Q: The target is a group-specific protein from Bacillus, possibly one domain of it: MNKLGIKLFLEKAKLGANIVICYLEQNESERVSGEIVELDEKSITVKCHLFGTVFSNVEVPFKNIWSHSLEG

The starting binder is a nanobody, numbered sequentially along its chain: QVQLQESGGGLVQAGGSLRLSCATSTHLDDSWFVAWFRQAPGKEREFVAVLIFEGGITDYANSVKNRFTISRDNAKNTVYLQMNSLKPEDTAVYYCAAASFNDPRLKSLRHLNWGQGTQVTVSS

Predicted structure:
């Protein structure tokens, strides 16, 4: 995601919103879905459900994101 | 890479007990969890129990609560699933799985370290 995309995203993003993110990790396309639990100017952290009551917090740098579904 | 090996499966009568073991190839620190899943023929793999090492926190699927107990022997790098009051519906292949909460690739079940499974068969 470029600098303008990051700026516009940060103007709309809020903690607690659900999001789907497509990004690159080690030259492979990855996808995460879940609740935004942390934001700063460089990255987003998404709380992903794994199973039962277990969640994992996944930090994704904005520079690695090529698509997202922020609607709320 | 952490290797997991299940053991203790077998044939048991309804109402009986079994203890499954999940041996890990290395010591797992407090950042890890170990969970048990099961898969009956023609069904999806389902969650059974989890032990989160930090704090000794356990959780269970509703279908096994009060019958199954997950525990750990840190000295032997082994996690156990004690299965009591077994029912025919508990018949499945049981898998242990593990990961560290510090693993940045921990995003879905496919990213866990999986064992090969052990068969549990409960007869009427």
């Amino acid at each position: 995601m470029n600098k303008l995309g990051i700026k516009l995203f940060l103007e709309k993003a809020k903690l607690g919103a659900n999001i789907v993110i497509c990004y690159l990790e080690q030259n492979e396309s990855e996808r995460v879905s879940g609740e935004i639990v942390e934001l700063d100017e460089k990255s987003i952290t998404v709380k992903c459900h794994l199973f039962g009551t277990v969640f994992s917090n996944v930090e994704v740098p904005f520079k690695n994101i090529w698509s997202h579904s922020l609607e709320g | 890479q952490v290797q997991l090996q299940e053991s203790g499966g077998g044939l048991v009568q309804a109402g009986g007990s079994l203890r499954l073991s999940c041996a890990t190839s290395t010591h797992l620190d407090d950042s890890w969890f170990v969970a048990w899943f099961r898969q009956a023929p023609g069904k999806e793999r389902e969650f059974v129990a989890v032990l989160i090492f930090e704090g000794g926190i356990t959780d269970y699927a509703n279908s096994v609560k009060n019958r199954f107990t997950i525990s750990r022997d840190n000295a032997k790098n082994t996690v156990y699933l004690q299965m009591n009051s077994l029912k025919p519906e508990d018949t499945a292949v049981y898998y242990c799985a593990a990961a560290s909460f510090n693993d940045p690739r921990l995003k879905s079940l496919r990213h866990l370290n999986w064992g090969q499974g052990t068969q549990v068969t409960v007869s009427s």

A: All structures and outcomes here are computed predictions, not measurements.

Q: The binder's Lys107, in CDR3, forms a salt bridge with target Glu25 and rests against Val58. Is K107H likely to hurt the interaction?

A: No, it is predicted to help, and this becomes the working design. His107 hydrogen-bonds to target Tyr23 and Glu25 and lies against Glu30 and Val58, while binder His111 gains a hydrogen bond to Glu30. A compact ring that both packs and bonds seems to suit this spot.

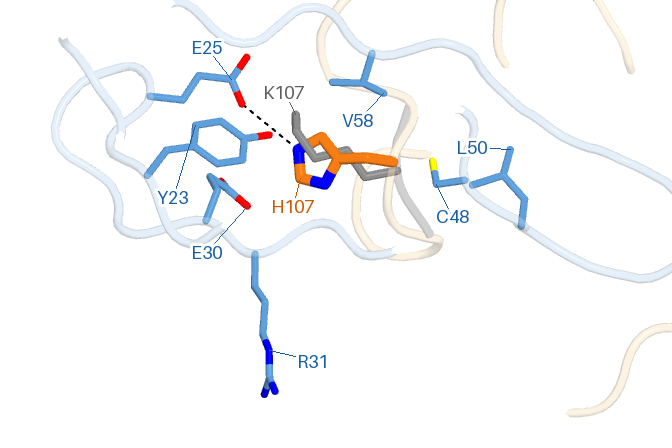
K107H near target Tyr23, Glu25, Glu30 and Val58, with the old side chain gray, the new one orange and target residues blue. Only one of the repeated predictions is pictured each time, with dashes for its possible hydrogen bonds; the text follows the consensus of the predictions, so the two can differ.

Q: With H111K, replacing that CDR3 histidine bonded to target Glu30, does the binder become less sticky?

A: No, it is predicted to become stickier, so the change is kept. Lys111 forms a salt bridge with target Glu25, probably a good use of positive charge beside this acidic patch. Binder Pro104 gains a backbone hydrogen bond with target Glu59, though His107 loses its bond to Tyr23.

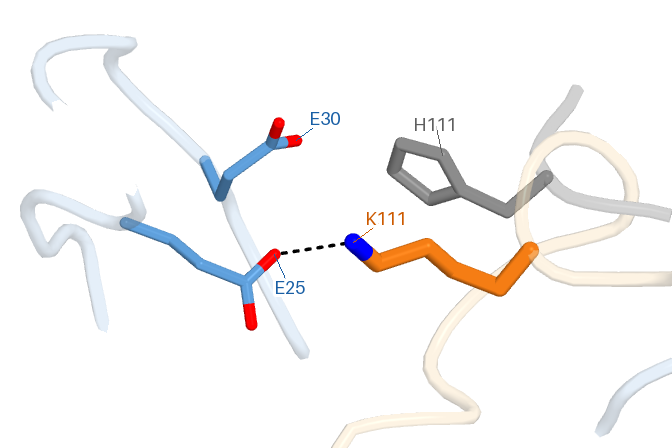
H111K with target Glu25 and Glu30.

Q: Binder Phe33, in CDR1, sits against target Leu50 and Phe51. Would F33D make a stronger or weaker binder?

A: Much weaker in the prediction, which no longer places the binder with confidence. Swapping an aromatic ring for a charge probably costs hydrophobic contact and leaves the aspartate poorly solvated.

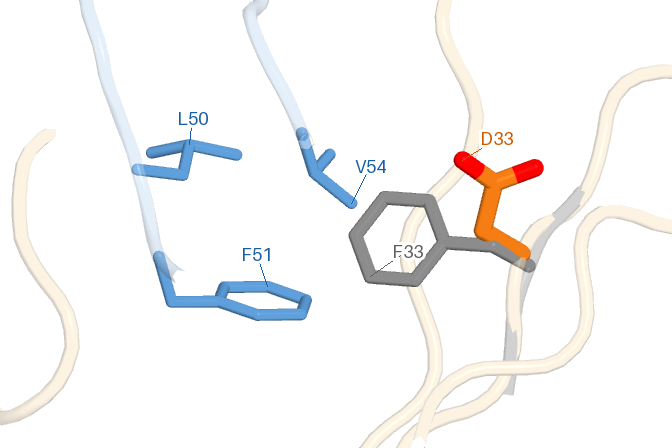
F33D laid onto the earlier pose, with target Leu50, Phe51 and Val54.

Q: Binder Ser100, in CDR3, has no consistent contact with the target. Is S100N likely to hurt?

A: No, predicted binding stays about the same. Asn100 makes no lasting contact either, which may explain the tolerance. The working design keeps serine.

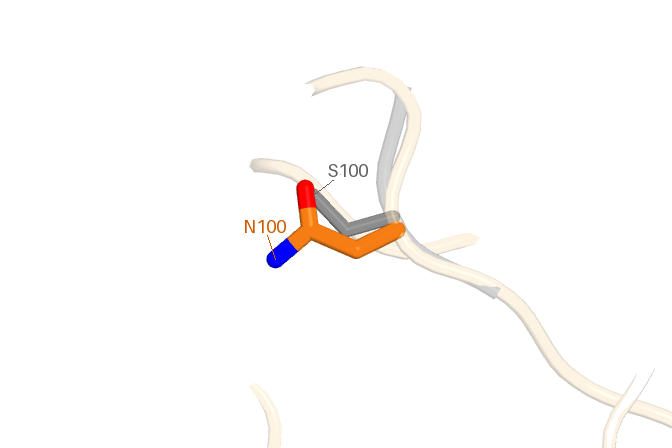
S100N, with no target residue close enough to draw.

Q: Binder Ser108, in CDR3, only grazes target Leu50. Does S108K make the binder less sticky?

A: Yes, far less sticky by prediction, even though Lys108 forms salt bridges with target Glu25 and Glu30. Elsewhere, contacts shift: binder Arg105 comes off Glu25, and Pro104 loses its backbone bond. The longer side chain may displace the loop.

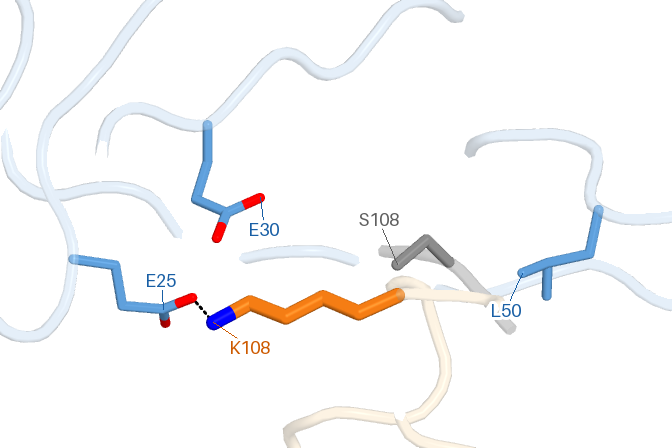
S108K with target Glu25, Glu30 and Leu50.

Q: Binder Asp103, also in CDR3, just brushes target Asn57. Would D103L give a stronger or weaker binder?

A: A much weaker one is predicted. Leu103 finds no stable partner, and neighboring Pro104 loses its bond to target Glu59. A small polar residue may help shape this stretch of loop.

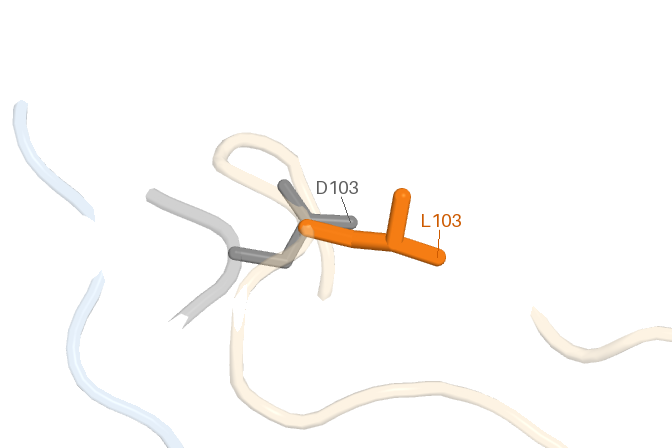
D103L, with no target residue within drawing range.

Q: Binder Asp59, in CDR2, hydrogen-bonds to target Thr53. Is D59N likely to hurt the interaction?

A: No, the predicted interaction is about unchanged, and aspartate stays. Asn59 rests against Thr53 without the hydrogen bond, suggesting that neither the bond nor the charge is essential.

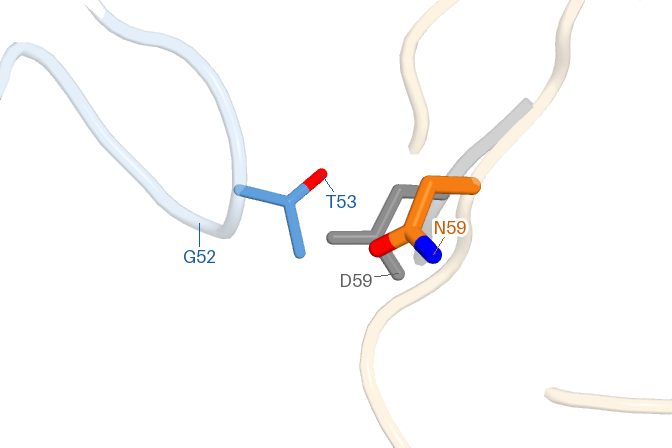
D59N with target Gly52 and Thr53.

Q: Binder Leu106, in CDR3, nestles against target Leu50 and Ser56, and its backbone hydrogen-bonds to Ser56. Does L106Y make the binder less sticky?

A: Yes, predicted binding falls sharply. Tyr106 still touches both residues, but bonds to the backbone of target Phe55 instead of Ser56. Binder Val50 loses contact with target Val54, and Pro104 with Glu59. The ring may be too bulky to preserve the fit.

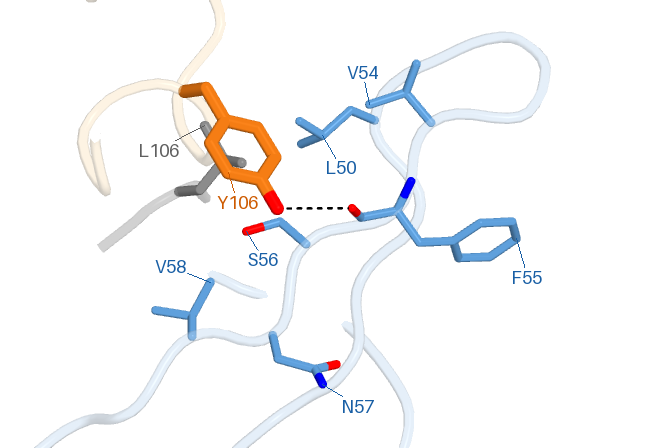
L106Y with target Leu50, Val54, Phe55 and Ser56.

Q: Would L106A, shrinking that same leucine, give a stronger or weaker binder?

A: Much weaker, as modelled. Ala106 retains the backbone bond to target Ser56 but loses the packing against Leu50 and Ser56. Together with tyrosine, this suggests a site sized for leucine, which the working design keeps.

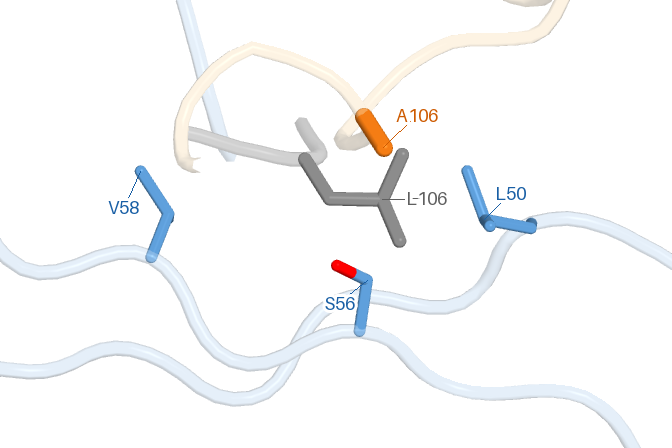
L106A with target Leu50, Ser56 and Val58.

Q: Binder Val50, in CDR2, touches target Phe51 and Val54. Is V50T likely to hurt?

A: No, predicted binding is comparable, and valine stays. Thr50 loses Val54 but still meets Phe51, probably because its branched shape resembles valine's.

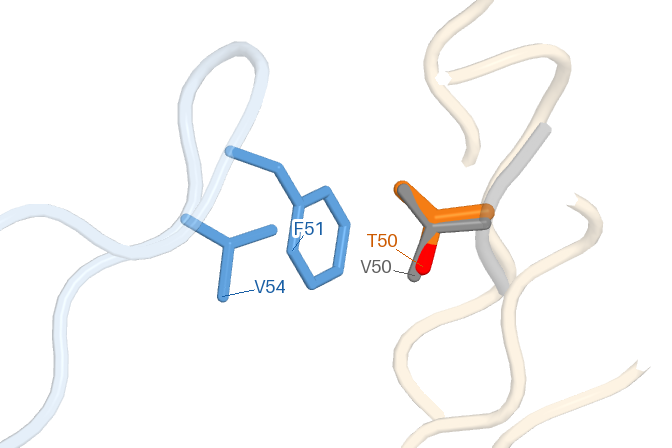
V50T with target Phe51 and Val54.

Q: Binder Leu112, in CDR3, makes only slight contact with target Phe51. Does L112D make the binder less sticky?

A: Yes, far less sticky in the prediction. Asp112 has no consistent target contact, and binder Pro104 and Leu106 both lose their backbone bonds to the target. The leucine may support the loop's shape, and added negative charge may be unwelcome facing an acidic target.

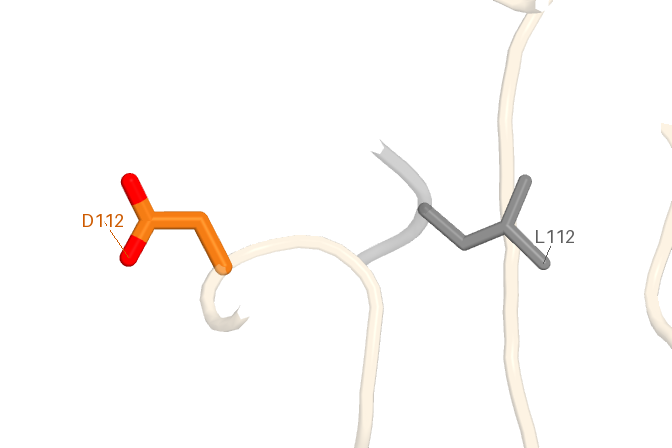
L112D, with the old binder laid onto the new pose and no target residue near enough to draw.

Q: Would S108L, replacing the binder serine that grazes target Leu50, give a stronger or weaker binder?

A: Weaker, by prediction. Leu108 leans on target Glu30, but the backbone bonds from binder Pro104 and Leu106 disappear. Since charged and hydrophobic replacements both fare worse, size is the likelier problem, and serine stays.

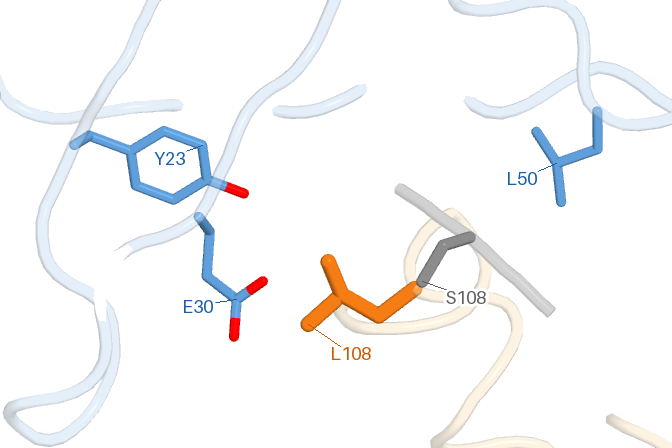
S108L with target Tyr23, Glu30 and Leu50.

Q: Binder His107 hydrogen-bonds to target Glu25 and lies against Glu30 and Val58. Is H107F likely to hurt?

A: Yes, it is predicted to hurt. Phe107 keeps the packing but cannot make the hydrogen bond, and binder Lys111 also loses its salt bridge to Glu25. A ring alone seems insufficient without histidine's polar nitrogens.

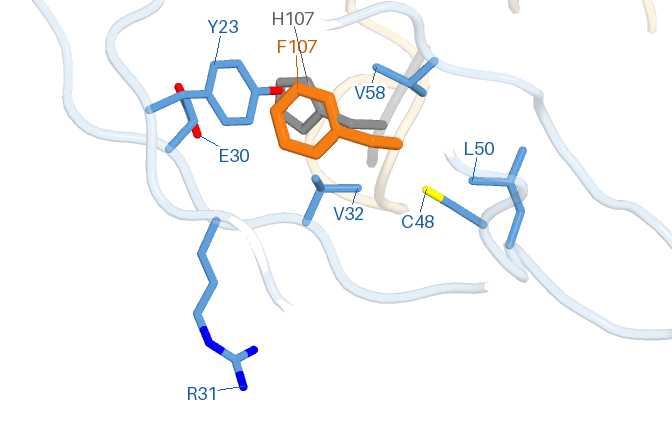
H107F with target Tyr23, Glu30, Val32 and Val58.

Q: Binder Arg110, in CDR3, forms a salt bridge with target Glu30. Does R110M make the binder less sticky?

A: No, it is predicted to be about equally sticky, and arginine stays. Met110 has no lasting target contact, while binder Pro104, Arg105 and His107 find different partners. That rearrangement may offset the lost bridge.

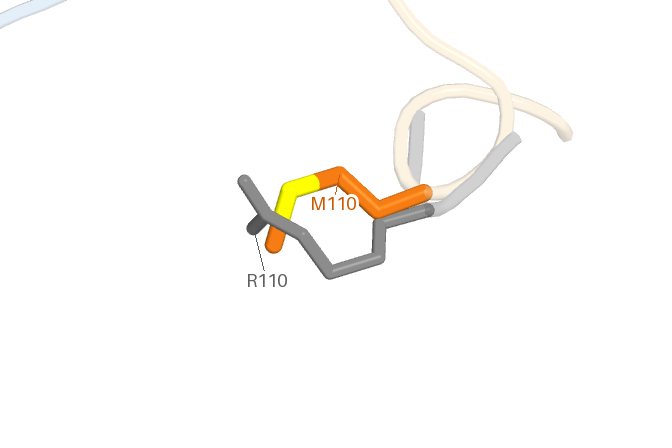
R110M, with the old binder laid onto the new pose and no target residue close enough to draw.

Q: Would D103N, at the binder aspartate that brushes target Asn57, give a stronger or weaker binder?

A: Stronger in the prediction, and the change joins the working design. Asn103 touches Asn57 just as lightly, so its contacts don't explain the gain. It may help by shedding a negative charge while staying small and polar, whereas leucine gives up the polarity too.

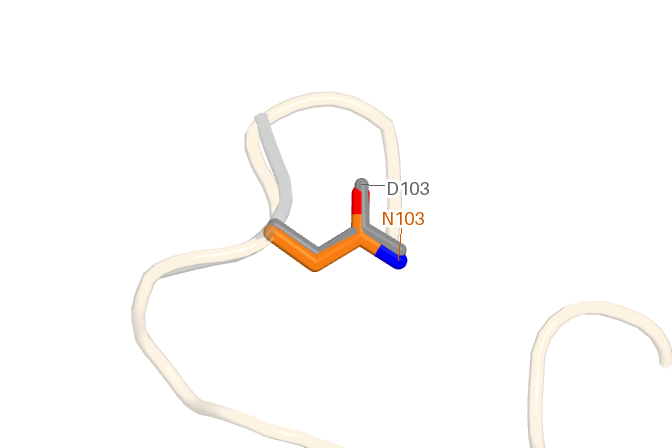
D103N, with no target residue near enough to draw.

Q: Binder His107 now bonds to target Glu25 and rests against Glu30, Val32 and Val58. Is H107K likely to hurt?

A: Yes, the predicted loss is large, so histidine stays. Lys107 forms salt bridges with Glu25 and Glu30 and still touches Val58, but loses Val32. Histidine's combination of flat shape and hydrogen bonding seems to matter more than a full positive charge.

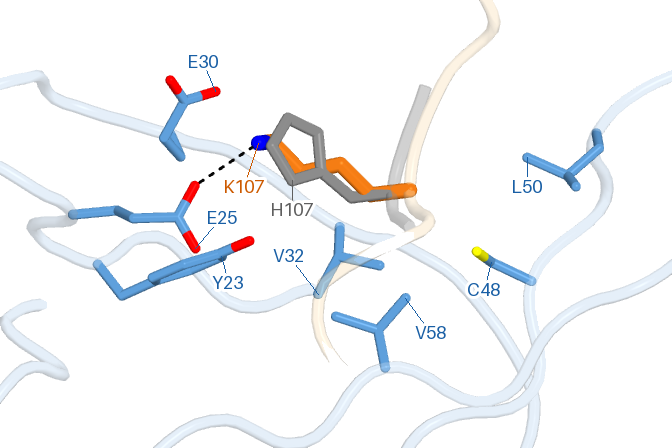
H107K with target Glu25, Glu30, Val32 and Val58.

Q: Which design is best overall?

A: The one carrying K107H, H111K and D103N. It is predicted to bind far better than the start, with moderate confidence in the modelled interface.

Its sequence is: QVQLQESGGGLVQAGGSLRLSCATSTHLDDSWFVAWFRQAPGKEREFVAVLIFEGGITDYANSVKNRFTISRDNAKNTVYLQMNSLKPEDTAVYYCAAASFNNPRLHSLRKLNWGQGTQVTVSS

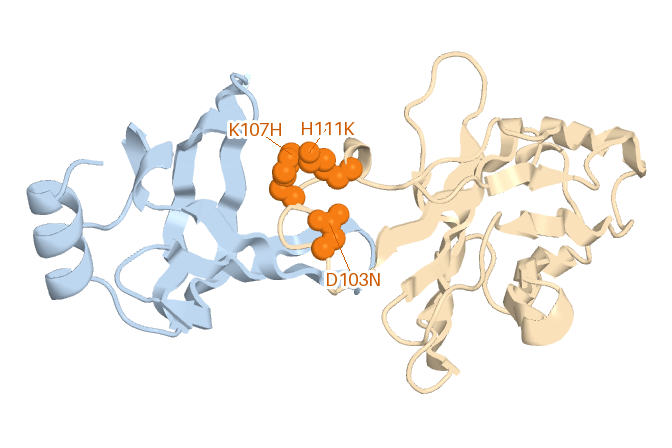
The whole final complex, with the target pale blue, the binder pale orange and the side chains that differ from the start as orange spheres.

Q: What does this target want from a binder?

A: The predictions favor a hydrophobic cradle for target Phe51, formed by binder Phe33, Ala35, Phe37, Phe47, Val50 and Leu109, with Phe101 against neighboring Val54. Of these, only positions 33 and 50 are tested: aspartate fares badly at 33, while threonine is tolerated at 50. Binder position 106 favors leucine against target Leu50 and Ser56 over both a larger and a smaller side chain.

At the acidic patch of target Glu25 and Glu30, the predictions favor histidine at binder position 107 and lysine at 111. Small polar residues suit binder positions 103 and 108, asparagine and serine respectively, while 59, 100 and 110 tolerate the replacements tried.

They disfavor negative charge at binder positions 33 and 112, leucine at 103, and bulk at 108. Extra salt bridges are no guarantee: lysine at 107 or 108 reaches both glutamates, yet predicted binding drops sharply.